Tuning a nanobody against a glutathione S-transferase N-terminal domain

A tyrosine on a helix, flanked by the hydrophobic side chains of neighbouring strands, is the landmark of this site. The target is the N-terminal domain of a glutathione S-transferase from Pseudomonadota, and the binder is a nanobody. All structures and binding effects here are computed, not measured.

Target sequence: MIKAVLLKIFREGVGGLMAFVSFLTSPRKIKRTPETQLLADKKVESMSLYQYFACPFCIKTRRAVHRLNIPMEYRDAQHRDSEHRNTLEQEGGQIKVPCLRIDHGDETTWLYESNDIIAYLNQQFDPSLEAALQQS

Starting binder: EVQLVESGGGLVQPGGSLTLSCAASGFVFKITSMAWYRQAPGKKRELVAGINVKRRANYMDSVKGRFTISRDNAKNSVYLQMNSLRAEDTAVYYCAAKDPLGDRYGYWGQGTLVTVSS

Modelled complex:
């Protein structure tokens, strides 16, 4: 009983410490003009990130979103009776996080794997990569 | 950097077959719609075949039943199997890619020449 309680406190303390360190070490946000920030904010409205708060891959992805300076909608899919978890399973096809949902017209794209999500978000929102993509 | 590299073009007799390949890199292939376009001399570039992320294919009328588009997400590749080739199929064939948020094909390869001649 006492050892089980101490182990629970230790696990939650370590998770909290990891989240706190991640917060303190957050990458610097890119800066945009008000006009280009409005365009970025509008583009991200078609997106949402299905995630767990303390998952290392989700933390990595949220750090990338933070650097990109976009108001990503986060959807918690951790709990069994979460509506977002059900949607992720039924429409996304897997209960796996992080997963980026992208809506465009009547179509929805589900992108799994943190590295692929980060690569895609950089392509869409990093100004240096945006310039290169527009020229092709 | 985004690259689409076509291969498999060449000279073939009418009624013959060719398989075109397109190797993709520099973008997230598995969520990207892919297509083959072609451009004959003096003509506008035209859509030949498209394949979406769910592997559903669409074809221009003149190639239905003769051409088959496919994709391999593990190899980041898209293919065009061309059978029963005709002289009017002679063109430069281009691989193209469309982002999920895009309204048009924004990434293009340099093309591969297919010549159908006796």
């Amino acid at each position: 009983m006492i050892k089980a309680v101490l182990l629970k406190i230790f696990r939650e303390g370590v998770g909290g410490l990891m989240a706190f360190v991640s917060f303190l070490t957050s990458p610097r946000k890119i800066k945009r003009t008000p006009e280009t920030q409005l365009l970025a904010d509008k583009k991200v409205e078609s997106m949402s990130l299905y995630q767990y708060f303390a998952c290392p891959f989700c933390i990595k992805t949220r750090r990338a979103v933070h650097r990109l300076n976009i108001p990503m909608e986060y959807r918690d899919a951790q709990h069994r009776d979460s509506e977002h978890r059900n949607t992720l399973e039924q429409e996304g096809g897997q209960i796996k996080v992080p997963c980026l949902r992208i809506d465009h017209g009547d179509e929805t794209t589900w992108l799994y794997e943190s590295n692929d999500i980060i690569a895609y978000l950089n392509q869409q929102f990093d100004p240096s990569l945006e310039a290169a993509l527009q020229q092709s | 950097e985004v690259q689409l590299v076509e291969s498999g073009g060449g000279l073939v007799q009418p009624g013959g077959s060719l398989t075109l390949s397109c190797a993709a890199s520099g973008f997230v292939f598995k969520i990207t719609s892919m297509a083959w376009y072609r451009q004959a001399p003096g003509k506008k570039r035209e859509l030949v075949a498209g394949i979406n992320v769910k592997r559903r294919a669409n074809y221009m009328d003149s190639v239905k039943g003769r051409f088959t588009i496919s994709r391999d997400n593990a190899k980041n590749s898209v293919y065009l199997q061309m059978n029963s080739l005709r002289a009017e199929d002679t063109a430069v064939y281009y691989c193209a890619a469309k982002d999920p948020l895009g309204d048009r094909y924004g990434y293009w390869g340099q093309g591969t020449l297919v010549t159908v001649s006796s």

Numbering is sequential along each chain, not by an antibody scheme. That tyrosine is target Y120, and the binder starts with V28 and I31 of CDR1 and D99 and P100 of CDR3 around it. Nearby, binder K30 forms a salt bridge with target D116. Every swap is on the binder, and each variant is built from and compared with the best design so far.

1. In this model, D99I appears to leave the binder far worse at binding the target. Binder D99 hydrogen-bonds to target Y120 and Q124 while resting against the tyrosine. An isoleucine side chain can make neither bond, which may be why no reliable pose emerges.

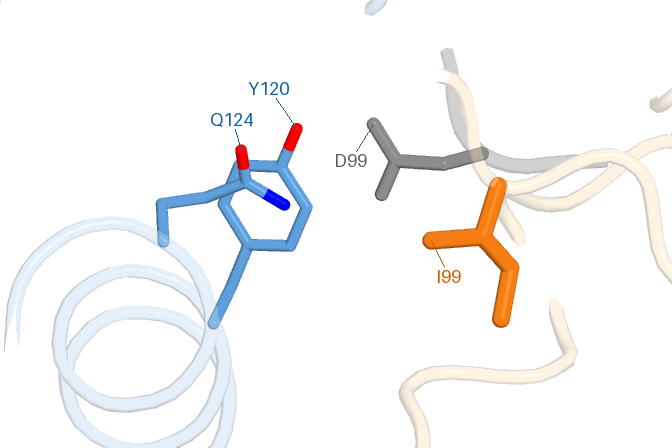
D99I is laid onto the earlier pose, with the old side chain gray, the new one orange, and target Y120 and Q124 blue. Throughout, dashed lines are the polar contacts of just the one model drawn; the discussion ignores those that don't recur across predictions.

2. When introduced into this binder, D99Y greatly impairs predicted binding. Tyrosine can hydrogen-bond, but its hydroxyl sits at the end of a large, uncharged ring. The placement becomes uncertain, suggesting that reaching target Y120 and Q124 depends on aspartate's short length or its charge.

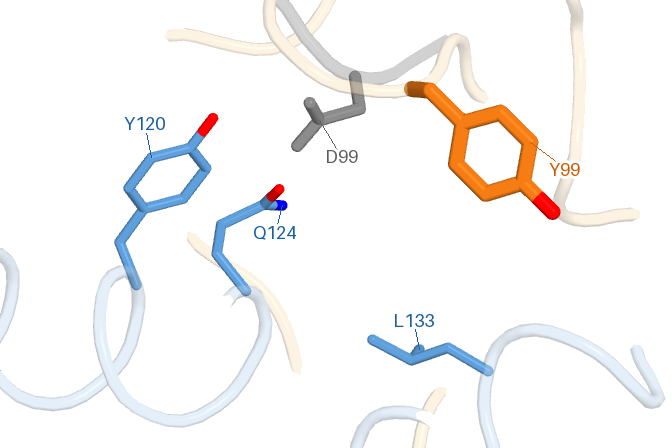
D99Y is overlaid on the earlier pose beside target Y120, Q124 and L133.

3. I31N/G106H leaves the nanobody a much weaker predicted binder, with no dependable pose. Binder I31 lies against target T109, L111 and Y120, whereas G106 in CDR3 has no steady contact. Putting a polar amide on that largely hydrophobic patch is the likelier problem, though the two swaps are not separated.

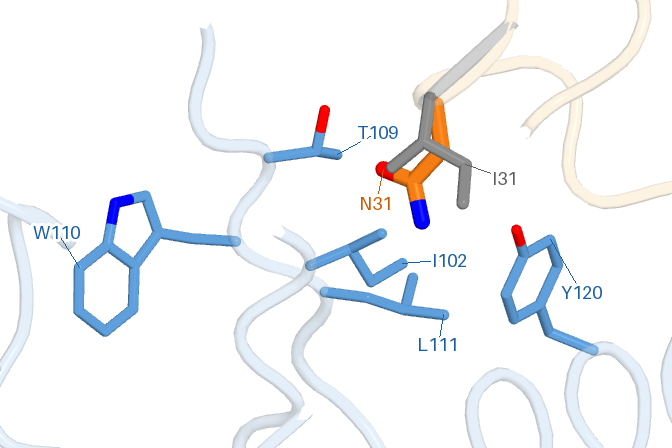
I31N is overlaid on the earlier pose near target T109, L111 and Y120.

4. The P100Q/L101N variant is predicted to be far less able to bind the target. Binder P100 sits against target Y120, and binder L101 against target K43, I102 and H104. With two amides in their place, the model cannot settle on a complex. Lost hydrophobic contact and a looser CDR3 could both contribute.

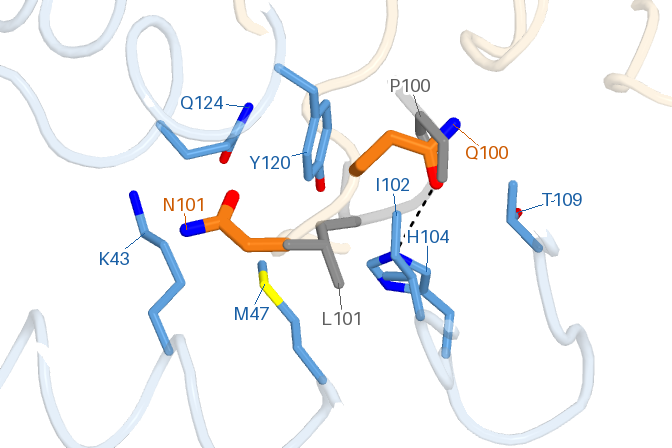
P100Q/L101N is shown with target K43, I102, H104 and Y120.

5. In the F27T/D103L variant, the binder's modelled hold on the target is far weaker, and its position is uncertain. Leucine cannot keep the hydrogen bond from binder D103 in CDR3 to target H104. Binder F27 only grazes target Q123, but its ring may support the shape of CDR1, so either swap could be responsible.

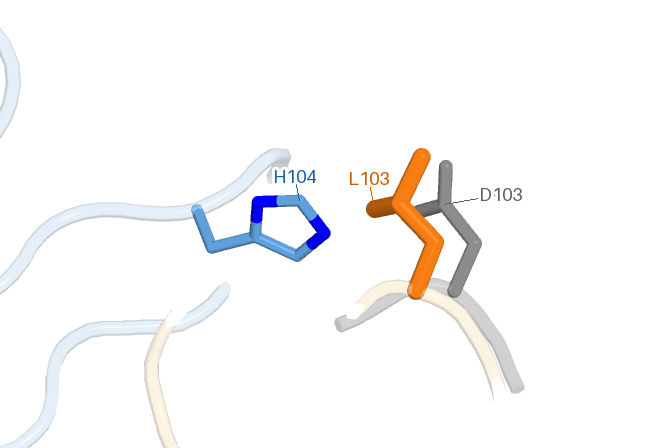
D103L is overlaid on the earlier pose next to target H104.

6. I31W/G106D sends predicted binding sharply down from the best design so far, and no convincing pose remains. Tryptophan keeps binder position 31 hydrophobic, but may be too bulky for the space by target T109, L111 and Y120. The accompanying aspartate replaces a glycine with no steady contact, and its share is not isolated here.

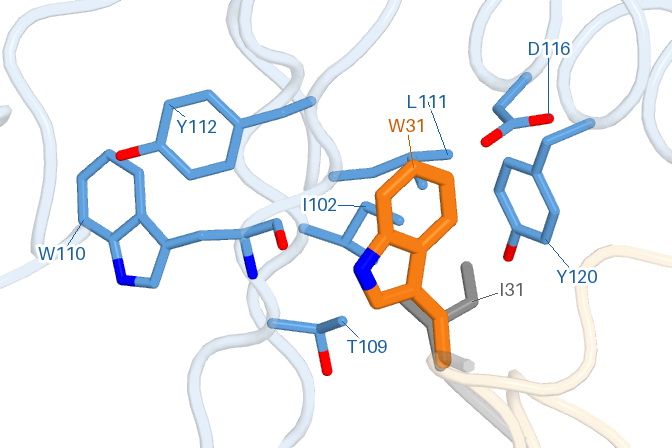
I31W is overlaid on the earlier pose among target T109, L111, D116 and Y120.

7. In this model, R55D/Y107Q appears to make the binder better at binding the target. Neither old residue has a steady contact. The new Q107 in CDR3 rests against target Q135, while D55 in CDR2 still has no partner. Binder K30 also gains packing against target D116, and binder P100 against target I102. The glutamine offers the more direct explanation, but the charge reversal may matter too. Both swaps are carried forward.

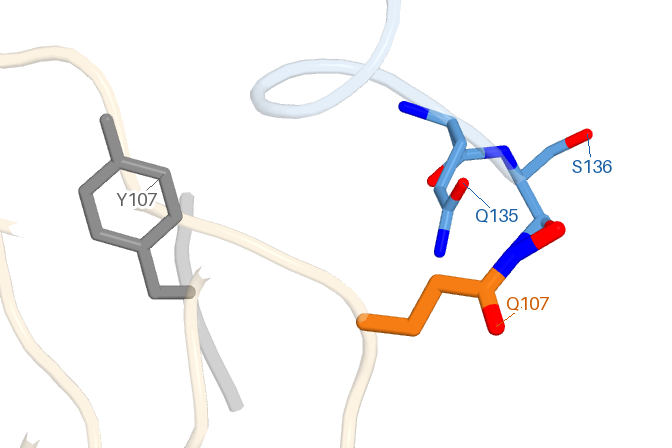
Y107Q is shown near target Q135 and S136, with the old binder laid onto the new pose.

8. Introducing P100D severely impairs computed binding and leaves no trustworthy pose. Binder P100 now nestles among target I102, T109 and Y120. Aspartate would bring a charge into this mostly nonpolar spot and remove proline's backbone restraint, both plausible costs.

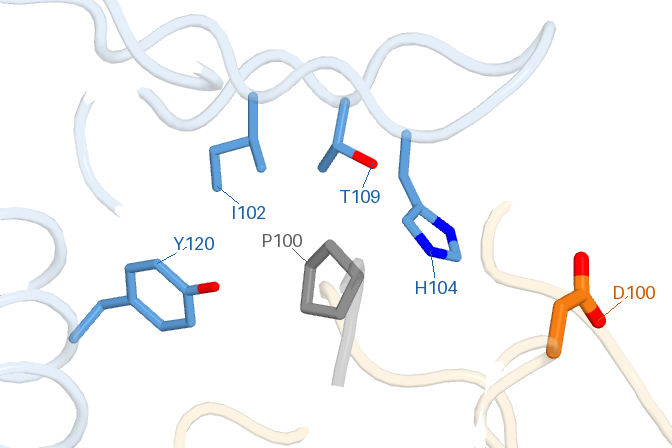
P100D is overlaid on the earlier pose with target I102, H104, T109 and Y120.

9. L101D/Q107K leaves the nanobody a far weaker binder in the prediction, without a reliable placement. Binder L101 lies against target K43, M47 and I102, with a backbone hydrogen bond to target H104. Aspartate is probably a poor cover for that greasy surface, even with a lysine nearby. Changing binder Q107 may also disturb its contact with target Q135.

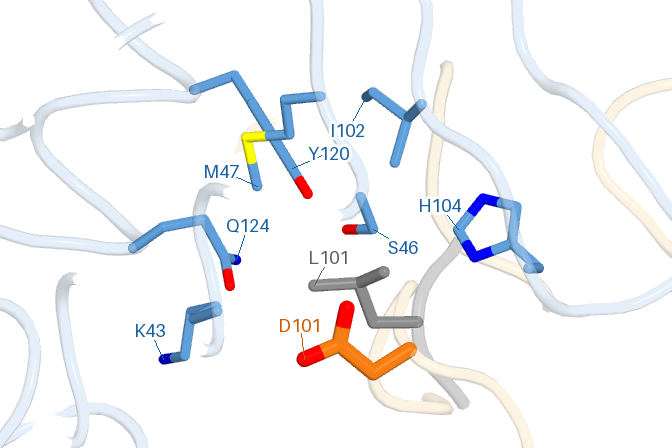
L101D is shown among target K43, M47, I102 and H104.

10. The P100E/L101F variant is expected to be much less able to bind, and its pose is unresolved. Glutamate puts a charge where proline meets target I102, T109 and Y120, echoing P100D. Phenylalanine might fit poorly against target K43, M47 and I102, but this pair cannot tell us whether it would be tolerated alone.

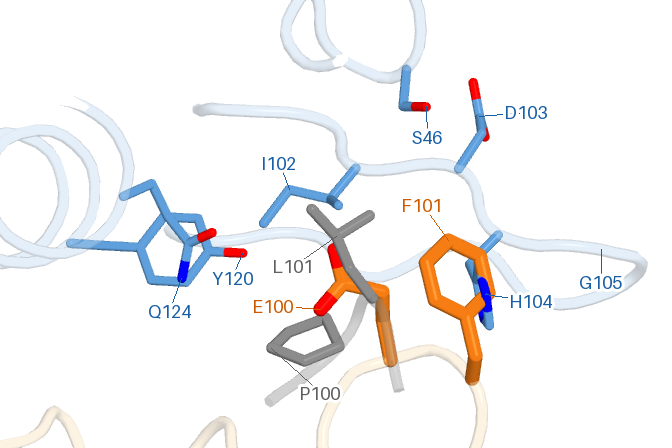
P100E/L101F is overlaid on the earlier pose near target I102, H104 and Y120.

11. In the V53N variant, the binder's predicted hold is stronger. This CDR2 position goes from no steady contact to just brushing target T109, which hardly explains the gain. Elsewhere, binder Y105 meets target Q123 and binder G106 forms a backbone-to-backbone hydrogen bond with target A132, while binder G26 loses its backbone bond to target Q123. The benefit may therefore be indirect. V53N is kept.

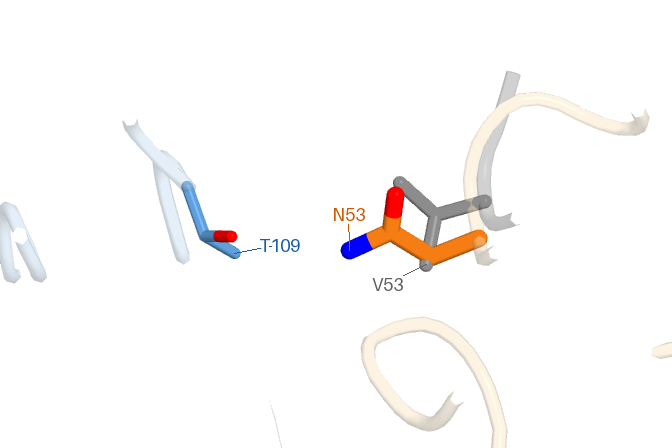
V53N is shown beside target T109.

12. Y105N brings computed binding down from the best design so far. The CDR3 tyrosine leans on target Q123 and L133, whereas the smaller asparagine only skims target Q135. The bond between binder G106 and target A132 also disappears, so the ring may help seat this stretch of loop. Y105 stays.

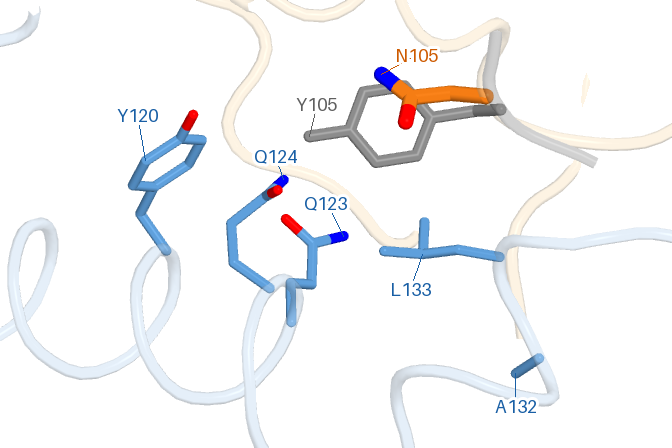
Y105N is shown with target Q123, A132 and L133.

13. In this model, G106D appears to leave binding about the same. Position 106 loses its backbone bond to target A132, binder Y105 leaves target Q123 and L133, and binder P100 leaves target I102. In apparent compensation, binder D99 settles against target Y120 and binder D103 hydrogen-bonds to target H104. The swap is not kept, but it points to I31W as the problem in variant 6, albeit on a different background.

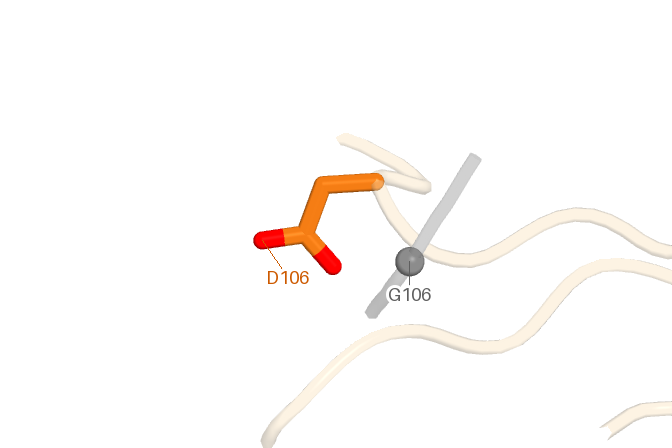
G106D is shown with the old binder laid onto the new pose and no target residue close enough to draw.

14. When introduced together, N53S/D99L greatly impairs predicted binding, and no clear pose survives. Binder N53 has only a glancing contact with target T109 to lose, while leucine at 99 gives up the hydrogen bonds to target Y120 and Q124. Given D99I and D99Y, the leucine is the main suspect.

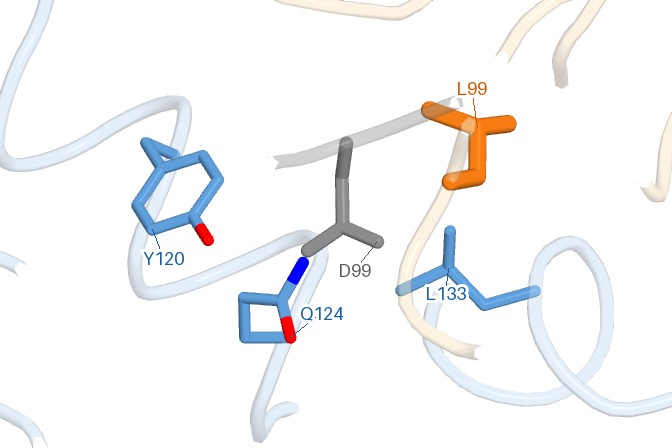
D99L is overlaid on the earlier pose near target Y120, Q124 and L133.

15. D99P/D103L makes for a much weaker predicted binder, and the pose shifts. Proline trades the bonds to target Y120 and Q124 for a faint touch on target Q123, and leucine loses the contact that binder D103 has with target L133. Binder K30, Y105 and G106 shed contacts as well. This fits an anchoring role for D99, though both swaps may contribute.

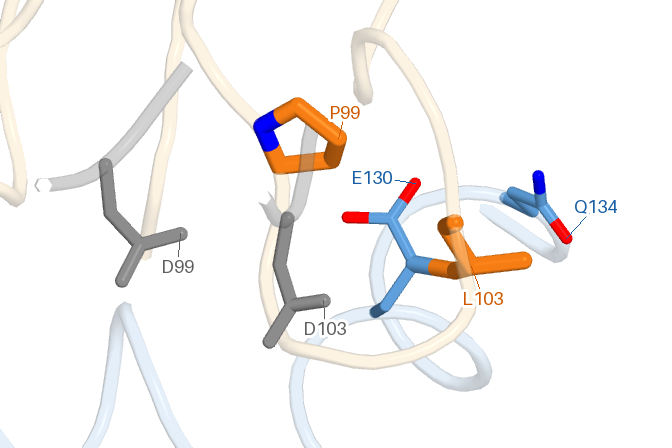
D99P/D103L is shown near target E130 and Q134, with the old binder laid onto the new pose.

16. The T32F/N53S variant is predicted to be better able to bind the target. Binder T32 in CDR1 has no steady contact, but phenylalanine reaches target Y120. Serine, like asparagine, only brushes target T109. Binder G26 regains its bond to target Q123, binder V28 meets target L111, and binder K54 hydrogen-bonds to the backbone of target T108, while binder Y105 and G106 lose their contacts. Aromatic packing is an appealing explanation, though neither swap is tested alone. Both are carried forward.

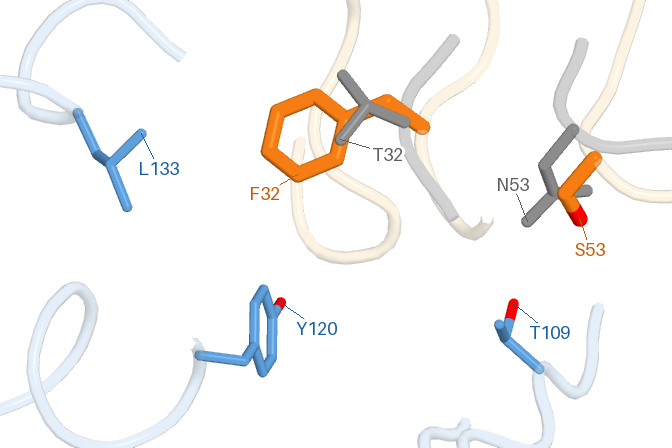
T32F/N53S is shown with target T109, Y120 and L133.

17. In the F32R variant, the binder's modelled hold is far weaker, with no credible pose. A flexible, charged side chain replaces the ring lying against target Y120. Arginine can stack on aromatics, but since the earlier threonine supports a pose without that contact, arginine's charge or length probably adds a penalty of its own. F32 stays.

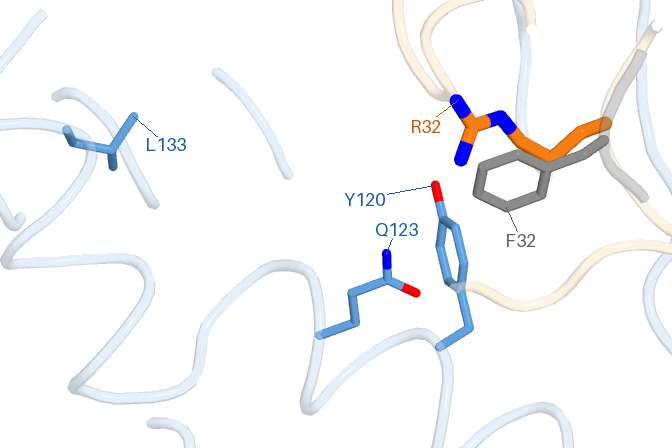
F32R is shown beside target Y120, Q123 and L133.

The best design overall is variant 16, which carries T32F/V53S/R55D/Y107Q relative to the start. It is predicted to bind far better than the starting binder, and its interface is modelled with confidence.

Final binder: EVQLVESGGGLVQPGGSLTLSCAASGFVFKIFSMAWYRQAPGKKRELVAGINSKDRANYMDSVKGRFTISRDNAKNSVYLQMNSLRAEDTAVYYCAAKDPLGDRYGQWGQGTLVTVSS

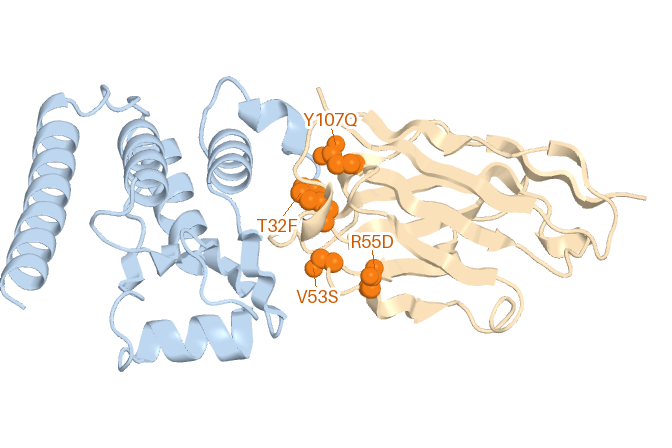
The final complex is shown with the target pale blue, the binder pale orange, and side chains that differ from the start as orange spheres.

So what does this target want? The predictions favor surrounding target Y120 with nonpolar binder side chains: valine at 28, isoleucine at 31, phenylalanine at 32 and proline at 100. They favor aspartate at binder 99, hydrogen-bonding to target Y120 and Q124, and, on evidence from paired swaps only, leucine at binder 101 over target K43, M47 and I102.

Polar contacts line the modelled rim: binder K30 with target D116, binder G26 with target Q123, binder D103 with target H104, and binder K54 and Q107 with the target backbone. The contacts of binder Y105 and G106 look more negotiable, although shrinking Y105 to asparagine has a predicted cost. The predictions argue against replacing binder D99 or putting a charge at 32 or 100, and more tentatively against polar side chains at 31 and 101 or extra bulk at 31.